Client: Which surface does my binder cover on the target, small ribosomal subunit protein uS17 from the Microgenomates group?

Target: MKSLFGKVVSTKGTNTAVVEVERIFRHRLYEKKMRRTKKYHVHDEVGVSVGNSVTFVPTRPFSKTKHWKILEVSK

Starting minibinder: SEEEVELSPAEALLDFAEDMRDLAEEALSYGIDDAKEDAEDLIEKADDLIKAVKKLGGDSRKEIKEIFKIDERADKYDKKVQKKLWKYIAKHDQ

Modelled complex:
Amino acid sequence: MKSLFGKVVSTKGTNTAVVEVERIFRHRLYEKKMRRTKKYHVHDEVGVSVGNSVTFVPTRPFSKTKHWKILEVSK
Amino acid sequence: SEEEVELSPAEALLDFAEDMRDLAEEALSYGIDDAKEDAEDLIEKADDLIKAVKKLGGDSRKEIKEIFKIDERADKYDKKVQKKLWKYIAKHDQ
Repeated sequence: MKSLFGKVVSTKGTNTAVVEVERIFRHRLYEKKMRRTKKYHVHDEVGVSVGNSVTFVPTRPFSKTKHWKILEVSK
Repeated sequence: SEEEVELSPAEALLDFAEDMRDLAEEALSYGIDDAKEDAEDLIEKADDLIKAVKKLGGDSRKEIKEIFKIDERADKYDKKVQKKLWKYIAKHDQ
């Protein structure tokens, strides 16, 4: 089971959070870093707020675009 | 403990490329007409990156520099697909 960690950037939809995941890769021999940011449409049964850090996991689809759900909130 | 599991350079780069590929496949699965061509191009670019990482390894500055160039090209398509995908998601979830 793949879990992801990110920050809640929106809670506009009912029982829905938009979570942004940022990943950074840095190579020891190269000065540039590789940065990737991705948003996820996540089902929220726990009641998260914008700014919360959360872990979310795949789930049965709640809708065509919502197939992730909040597993837990990190402070 | 304090030892964070550090992905090898190759593992991390493959993981990034797989994320690009997954994004493209998600966009295709929704049938977003104006994202289709960009998503197909993104799959191609992600596969190019995967091949480069496997071939080059990234163990030298020269190799990692080449891999970064390929990533920069692919990243353009990743951003295009994400923009179109998120526009669709925002509209669909209202």

Consultant: Binder helices 1 and 3 cover strands and loops rich in positive charge, with greasy patches around target Phe25, Tyr30 and Met34. All structures and outcomes here are computed, without experimental confirmation.

Client: What about p.Leu13Tyr with p.Lys65Phe? Leu13 touches target Phe25 and Met34, and Lys65 lies against target Tyr30.

Consultant: Predicted affinity falls sharply, and the variant has no reliable placement. Either ring may be too bulky.

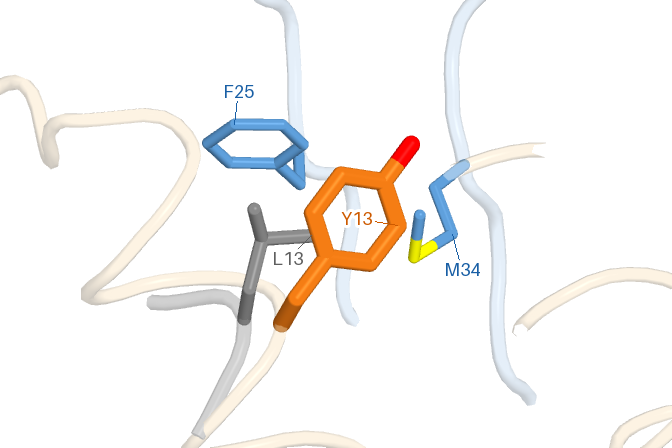
Overlaid on the earlier pose, p.Leu13Tyr sits by target Phe25 and Met34 (old side chain gray, new orange, target blue). Each close-up shows one of several predicted models, with close polar atoms joined by dashes; some don't hold up in repeat predictions, and the text doesn't count them.

Client: And p.Asp15Trp with p.Ile64His? Asp15 forms a salt bridge with target Arg23; Ile64 meets target His27 and Tyr30.

Consultant: This is expected to be a much weaker binder, its position uncertain. Sacrificing a charge pair and a hydrophobic contact could explain that.

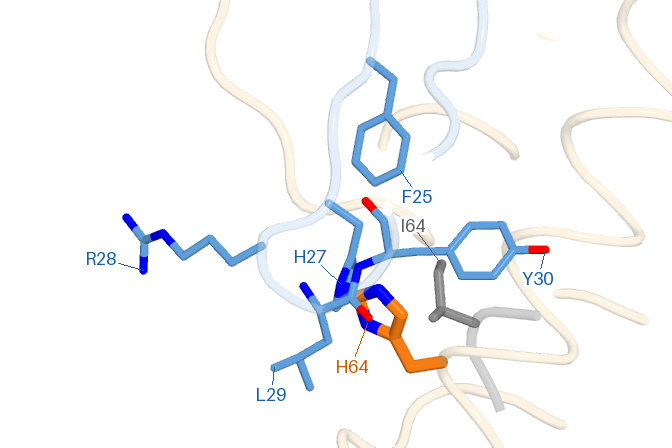
An overlay shows p.Ile64His near target His27 and Tyr30.

Client: How about p.Phe16Met with p.Tyr30Glu? Phe16 touches target Arg23, Ile24, Phe25, Met34 and Arg36. Binder Tyr30 rests against target Lys64 and Thr65, hydrogen-bonding with the former.

Consultant: The pair is expected to hurt, and no dependable arrangement emerges. Each substitution removes a ring, so either could be responsible.

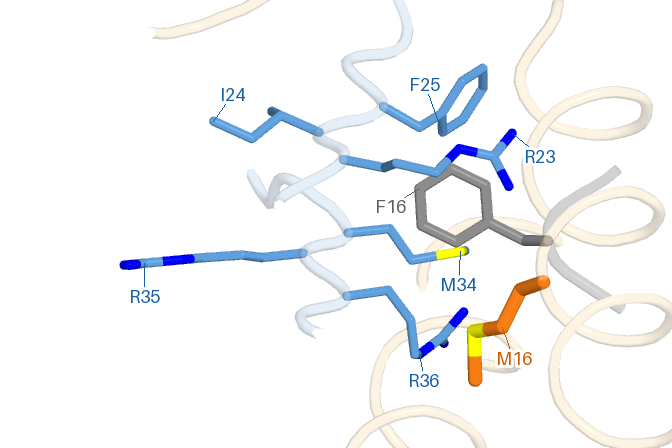
Here p.Phe16Met is overlaid near target Arg23, Phe25 and Met34.

Client: Suppose p.Phe16Met comes with p.Asp93Tyr? Asp93, in the binder's tail, hydrogen-bonds to target His41.

Consultant: Predicted affinity rises, making this the best design so far, and both substitutions carry forward. Met16 keeps target Arg23, Phe25 and Arg36, while Tyr93 reaches target Lys64 and Thr65. Binder Gln82 gains a hydrogen bond to target Lys39's backbone. The credit cannot be divided, but p.Tyr30Glu now looks the likelier problem in the previous variant.

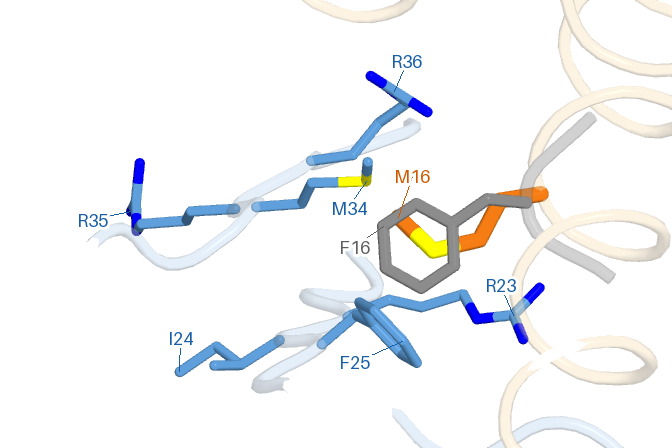
The substitution p.Phe16Met appears with target Arg23, Phe25 and Arg36.

Client: From there, p.Ser60Trp with p.Lys65Tyr? Loop residue Ser60 grazes target Leu29, and Lys65 touches target Tyr30.

Consultant: Expect a far weaker binder, with no settled placement. Position 65 may dislike rings, though tryptophan could also crowd the loop.

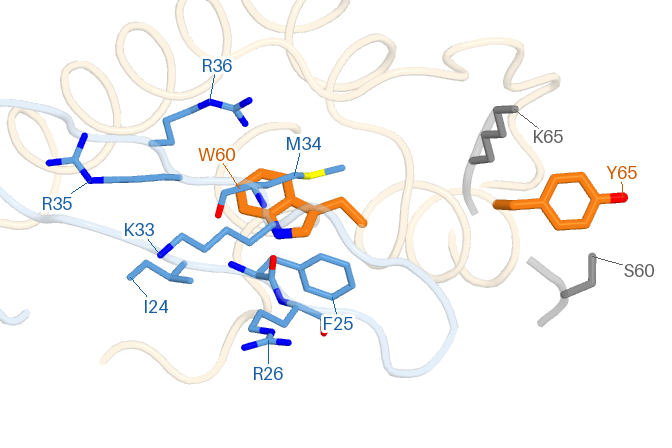
An overlay shows p.Lys65Tyr and p.Ser60Trp, with target Phe25, Lys33 and Met34.

Client: What of p.Ile64Met with p.Lys65Leu? Both old residues touch target Tyr30, and Ile64 also meets target His27.

Consultant: Predicted affinity falls steeply, leaving the fit unresolved. Lysine's flexible, charged chain may suit position 65 better than any greasy replacement, although it never changes alone.

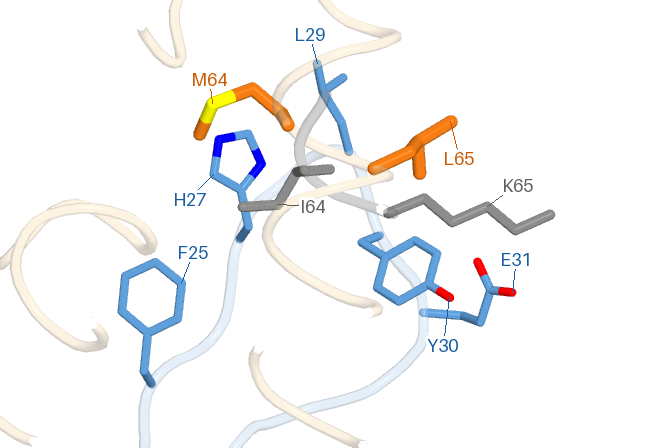
Both p.Ile64Met and p.Lys65Leu are overlaid near target His27 and Tyr30.

Client: And p.Met16Asp with p.Phe68Ser? Met16 meets target Arg23, Phe25 and Arg36; Phe68 nestles among target Phe25, Tyr30 and Lys32 through Met34.

Consultant: They are expected to hurt badly, and the complex is poorly defined. Small polar side chains probably leave the hydrophobic center uncovered.

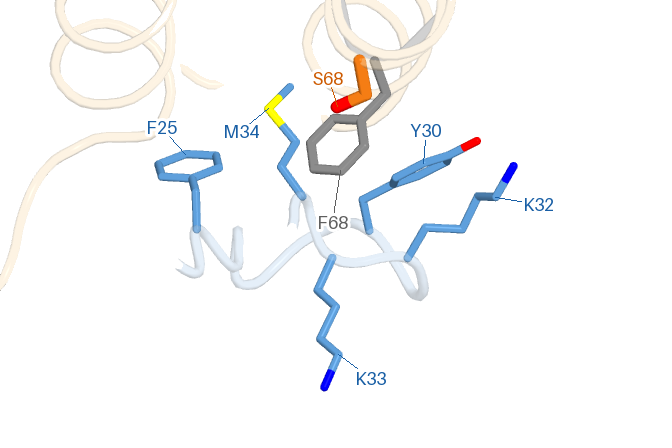
This overlay places p.Phe68Ser among target Phe25, Tyr30 and Met34.

Client: How do p.Asp19Asn and p.Glu72Gln fare? The old acids pair with target Arg23 and Lys32, respectively.

Consultant: Predicted affinity falls a long way, with no trustworthy docking. Amides keep the shape but lose the charge, which likely matters against this positive surface.

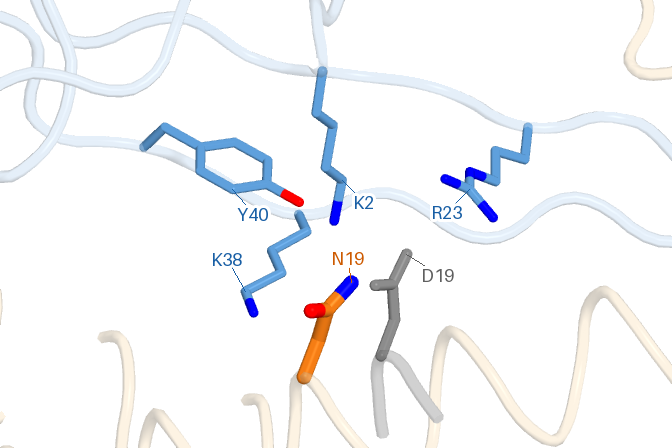
The view shows p.Asp19Asn with target Arg23, Lys38 and Tyr40.

Client: What about p.Trp86Gly with p.Gln94Leu? Trp86 covers target Val18, Lys39, Tyr40 and His41; terminal Gln94 skims target Lys12, Gly13, Thr16 and His41.

Consultant: That is expected to be a much weaker binder, without a clear seat. Glycine removes a broad contact and can loosen helix 3, making it the main suspect.

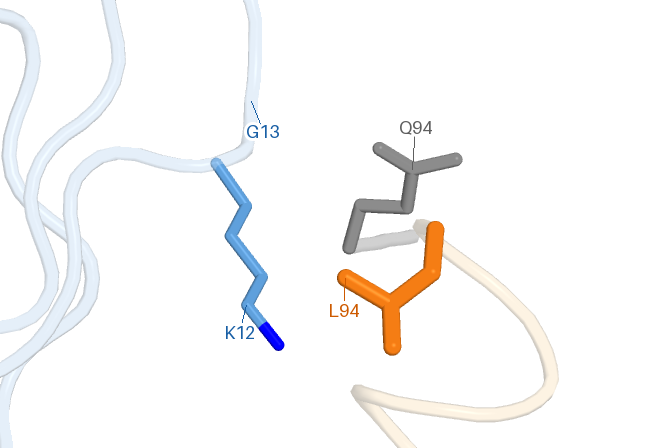
An overlay shows p.Gln94Leu near target Lys12 and Gly13.

Client: And p.Glu72Gln with p.Asp78Glu? Glu72 pairs with target Lys32, while Asp78 only brushes target Arg36 and Thr37.

Consultant: Predicted affinity again falls heavily, and the placement is doubtful. Both variants with p.Glu72Gln point toward keeping that charge, though neither isolates it.

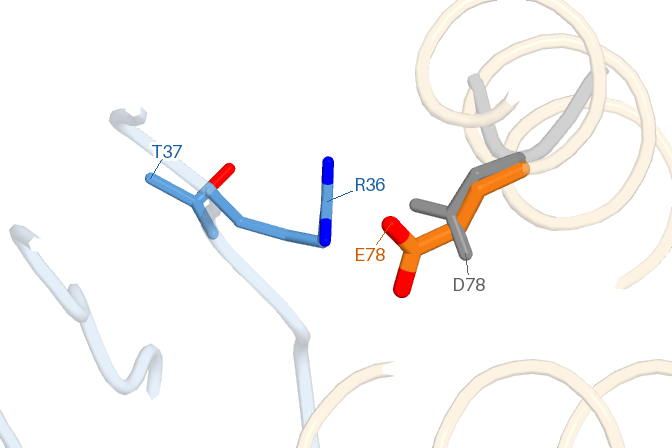
Here p.Asp78Glu is overlaid beside target Arg36 and Thr37.

Client: Consider p.Phe68Tyr with p.Asp71Glu. Phe68 fills the patch around target Phe25; Asp71 touches target Met34 and pairs with target Arg36.

Consultant: Predicted affinity is about unchanged, so neither is kept. Tyr68 hydrogen-bonds to target Lys32's backbone. Glu71 and binder Asp75 lack bridges to target Arg36, while binder Asp19 switches from target Arg23 to Arg36 and Lys38. Gains and losses plausibly cancel.

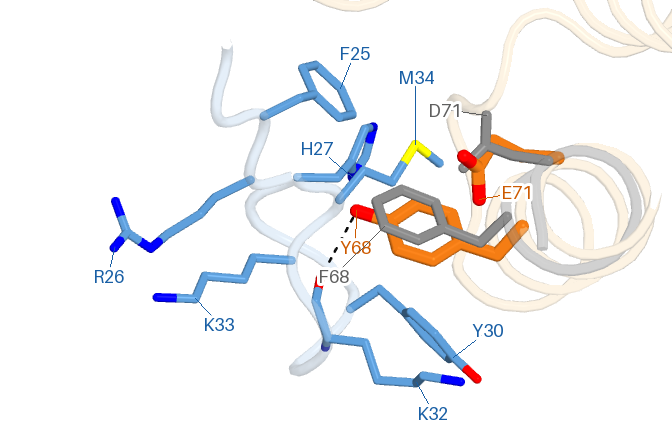
The substitutions p.Phe68Tyr and p.Asp71Glu appear with target Phe25, Lys32 and Met34.

Client: What about p.Asp59Tyr with p.Arg61Tyr? Asp59 lightly contacts target Leu29. Arg61 lies along target Leu29 and Tyr30 and pairs with target Glu31.

Consultant: These are expected to hurt greatly, leaving the orientation unclear. Tyrosine cannot replace arginine's salt bridge, a possible cause.

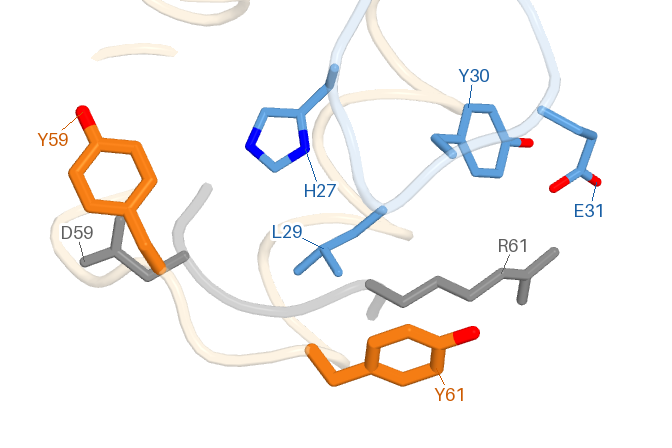
An overlay shows p.Arg61Tyr and p.Asp59Tyr near target Leu29, Tyr30 and Glu31.

Client: And p.Arg61Tyr with p.Tyr30Gln? Besides Arg61's contacts, binder Tyr30 touches target Lys64 and Thr65 and hydrogen-bonds to Lys64's backbone.

Consultant: A far weaker binder is expected, again without a convincing fit. Losing the salt bridge, the ring at position 30, or both may explain it.

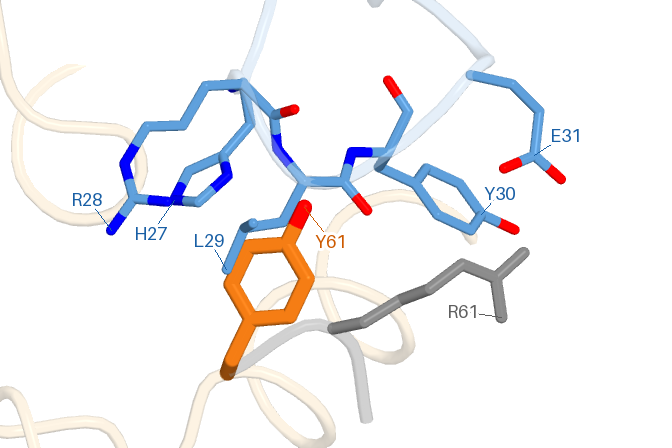
Here p.Arg61Tyr is overlaid by target Leu29, Tyr30 and Glu31.

Client: How about p.Phe68Tyr with p.Tyr93Ile? Phe68 sits in the hydrophobic center, and Tyr93 touches target Lys64 and Thr65.

Consultant: Predicted affinity falls markedly, with no firm placement. Since Tyr68 is tolerated alongside Glu71, suspicion rests on isoleucine, which lacks tyrosine's reach and flat face.

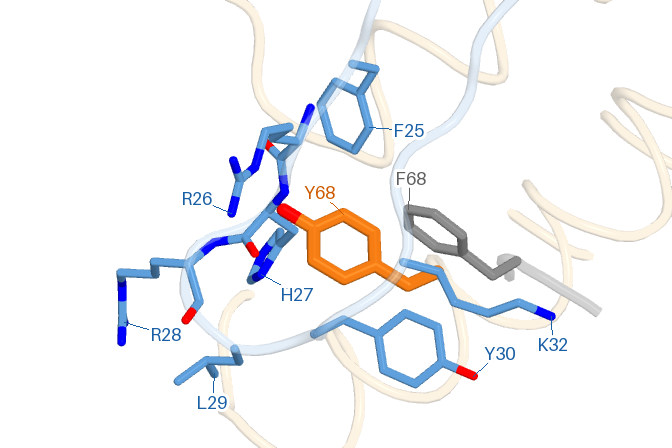
This overlay shows p.Phe68Tyr near target Phe25, Tyr30 and Lys32.

Client: What of p.Tyr30Phe with p.Gly58Ile? Binder Tyr30 lies against target Lys64 and Thr65 and bonds to Lys64's backbone; Gly58's backbone hydrogen-bonds to target His27.

Consultant: The pair is expected to help, and it carries forward as the best design so far. Phe30 keeps the packing but loses the hydrogen bond, while binder Ser29 gains a backbone bond to target Lys64. Ile58 retains its bond and adds side-chain contact with target His27. The ring at position 30 seems to matter more than its hydroxyl, though either substitution could supply the gain.

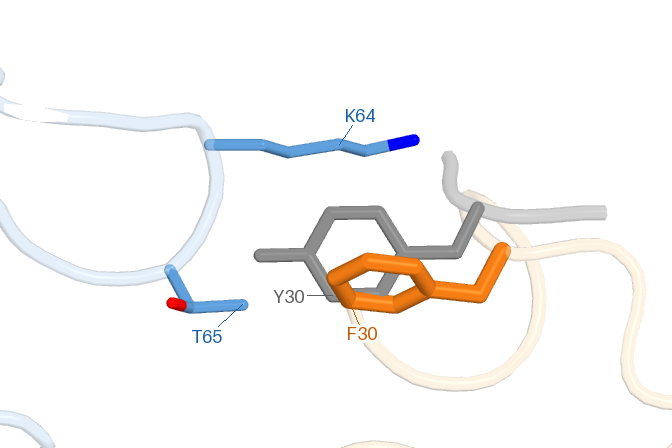
The substitution p.Tyr30Phe appears beside target Lys64 and Thr65.

Client: And p.Asp15Asn with p.Gln82His? Asp15 pairs with target Arg23. Gln82 touches target Lys38 and hydrogen-bonds to the backbones of target Thr37 and Lys39.

Consultant: Predicted affinity falls sharply. Asn15 makes no lasting target contact, His82 keeps the bond to target Lys39 but not Thr37, and binder Ser29 loses its bond. Those losses probably outweigh a regained bridge from binder Glu72 to target Lys32.

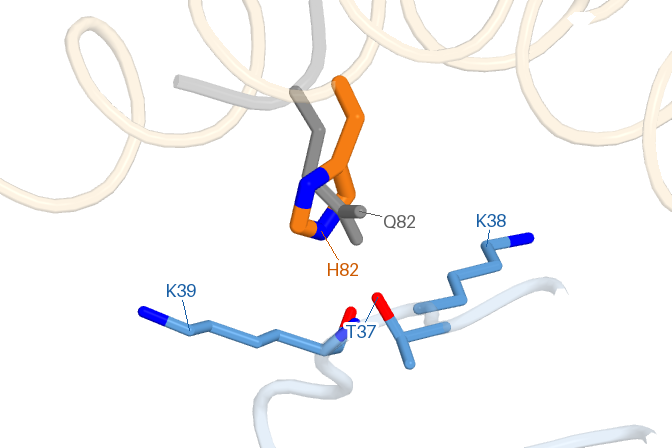
The view shows p.Gln82His with target Thr37, Lys38 and Lys39.

Client: Which design is best overall?

Consultant: The one carrying p.Phe16Met, p.Tyr30Phe, p.Gly58Ile and p.Asp93Tyr. It is expected to be a much stronger binder than the start, with a confidently modelled interface.

Its sequence is: SEEEVELSPAEALLDMAEDMRDLAEEALSFGIDDAKEDAEDLIEKADDLIKAVKKLGIDSRKEIKEIFKIDERADKYDKKVQKKLWKYIAKHYQ

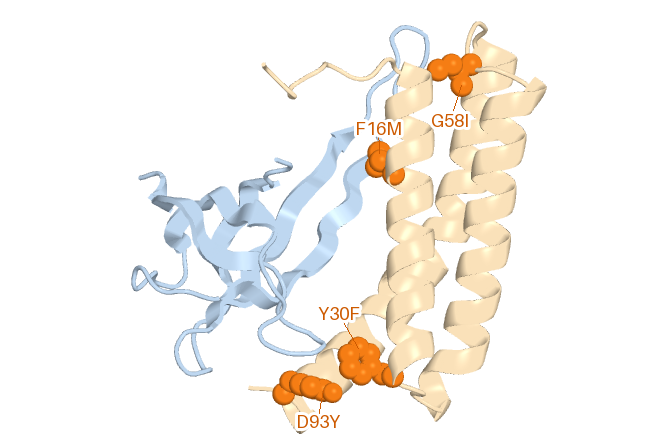
The final complex shows the target in pale blue, the binder in pale orange and the changed side chains as orange spheres.

Client: So what does this target want?

Consultant: The predictions favor hydrophobic cover for target Phe25, Tyr30 and Met34, from binder Leu13, Met16, Ile64 and an aromatic residue at 68, with lysine kept at 65. They favor binder acids at 15, 19, 71 and 75 facing target Arg23 and Arg36, probably also Glu72, and binder Arg61 opposite target Glu31.

At the edges, they favor binder rings at 30 and 93 near target Lys64 and Thr65, Ile58 against target His27, Gln82 bonding to the target's strand backbone, and Trp86 over target Val18 and Tyr40.

Since substitutions come in pairs, individual preferences remain inferences. The changes to avoid appear to be neutralizing the acids, replacing Arg61, adding rings at 13 or 65, and trading the large hydrophobic contacts for small or polar residues.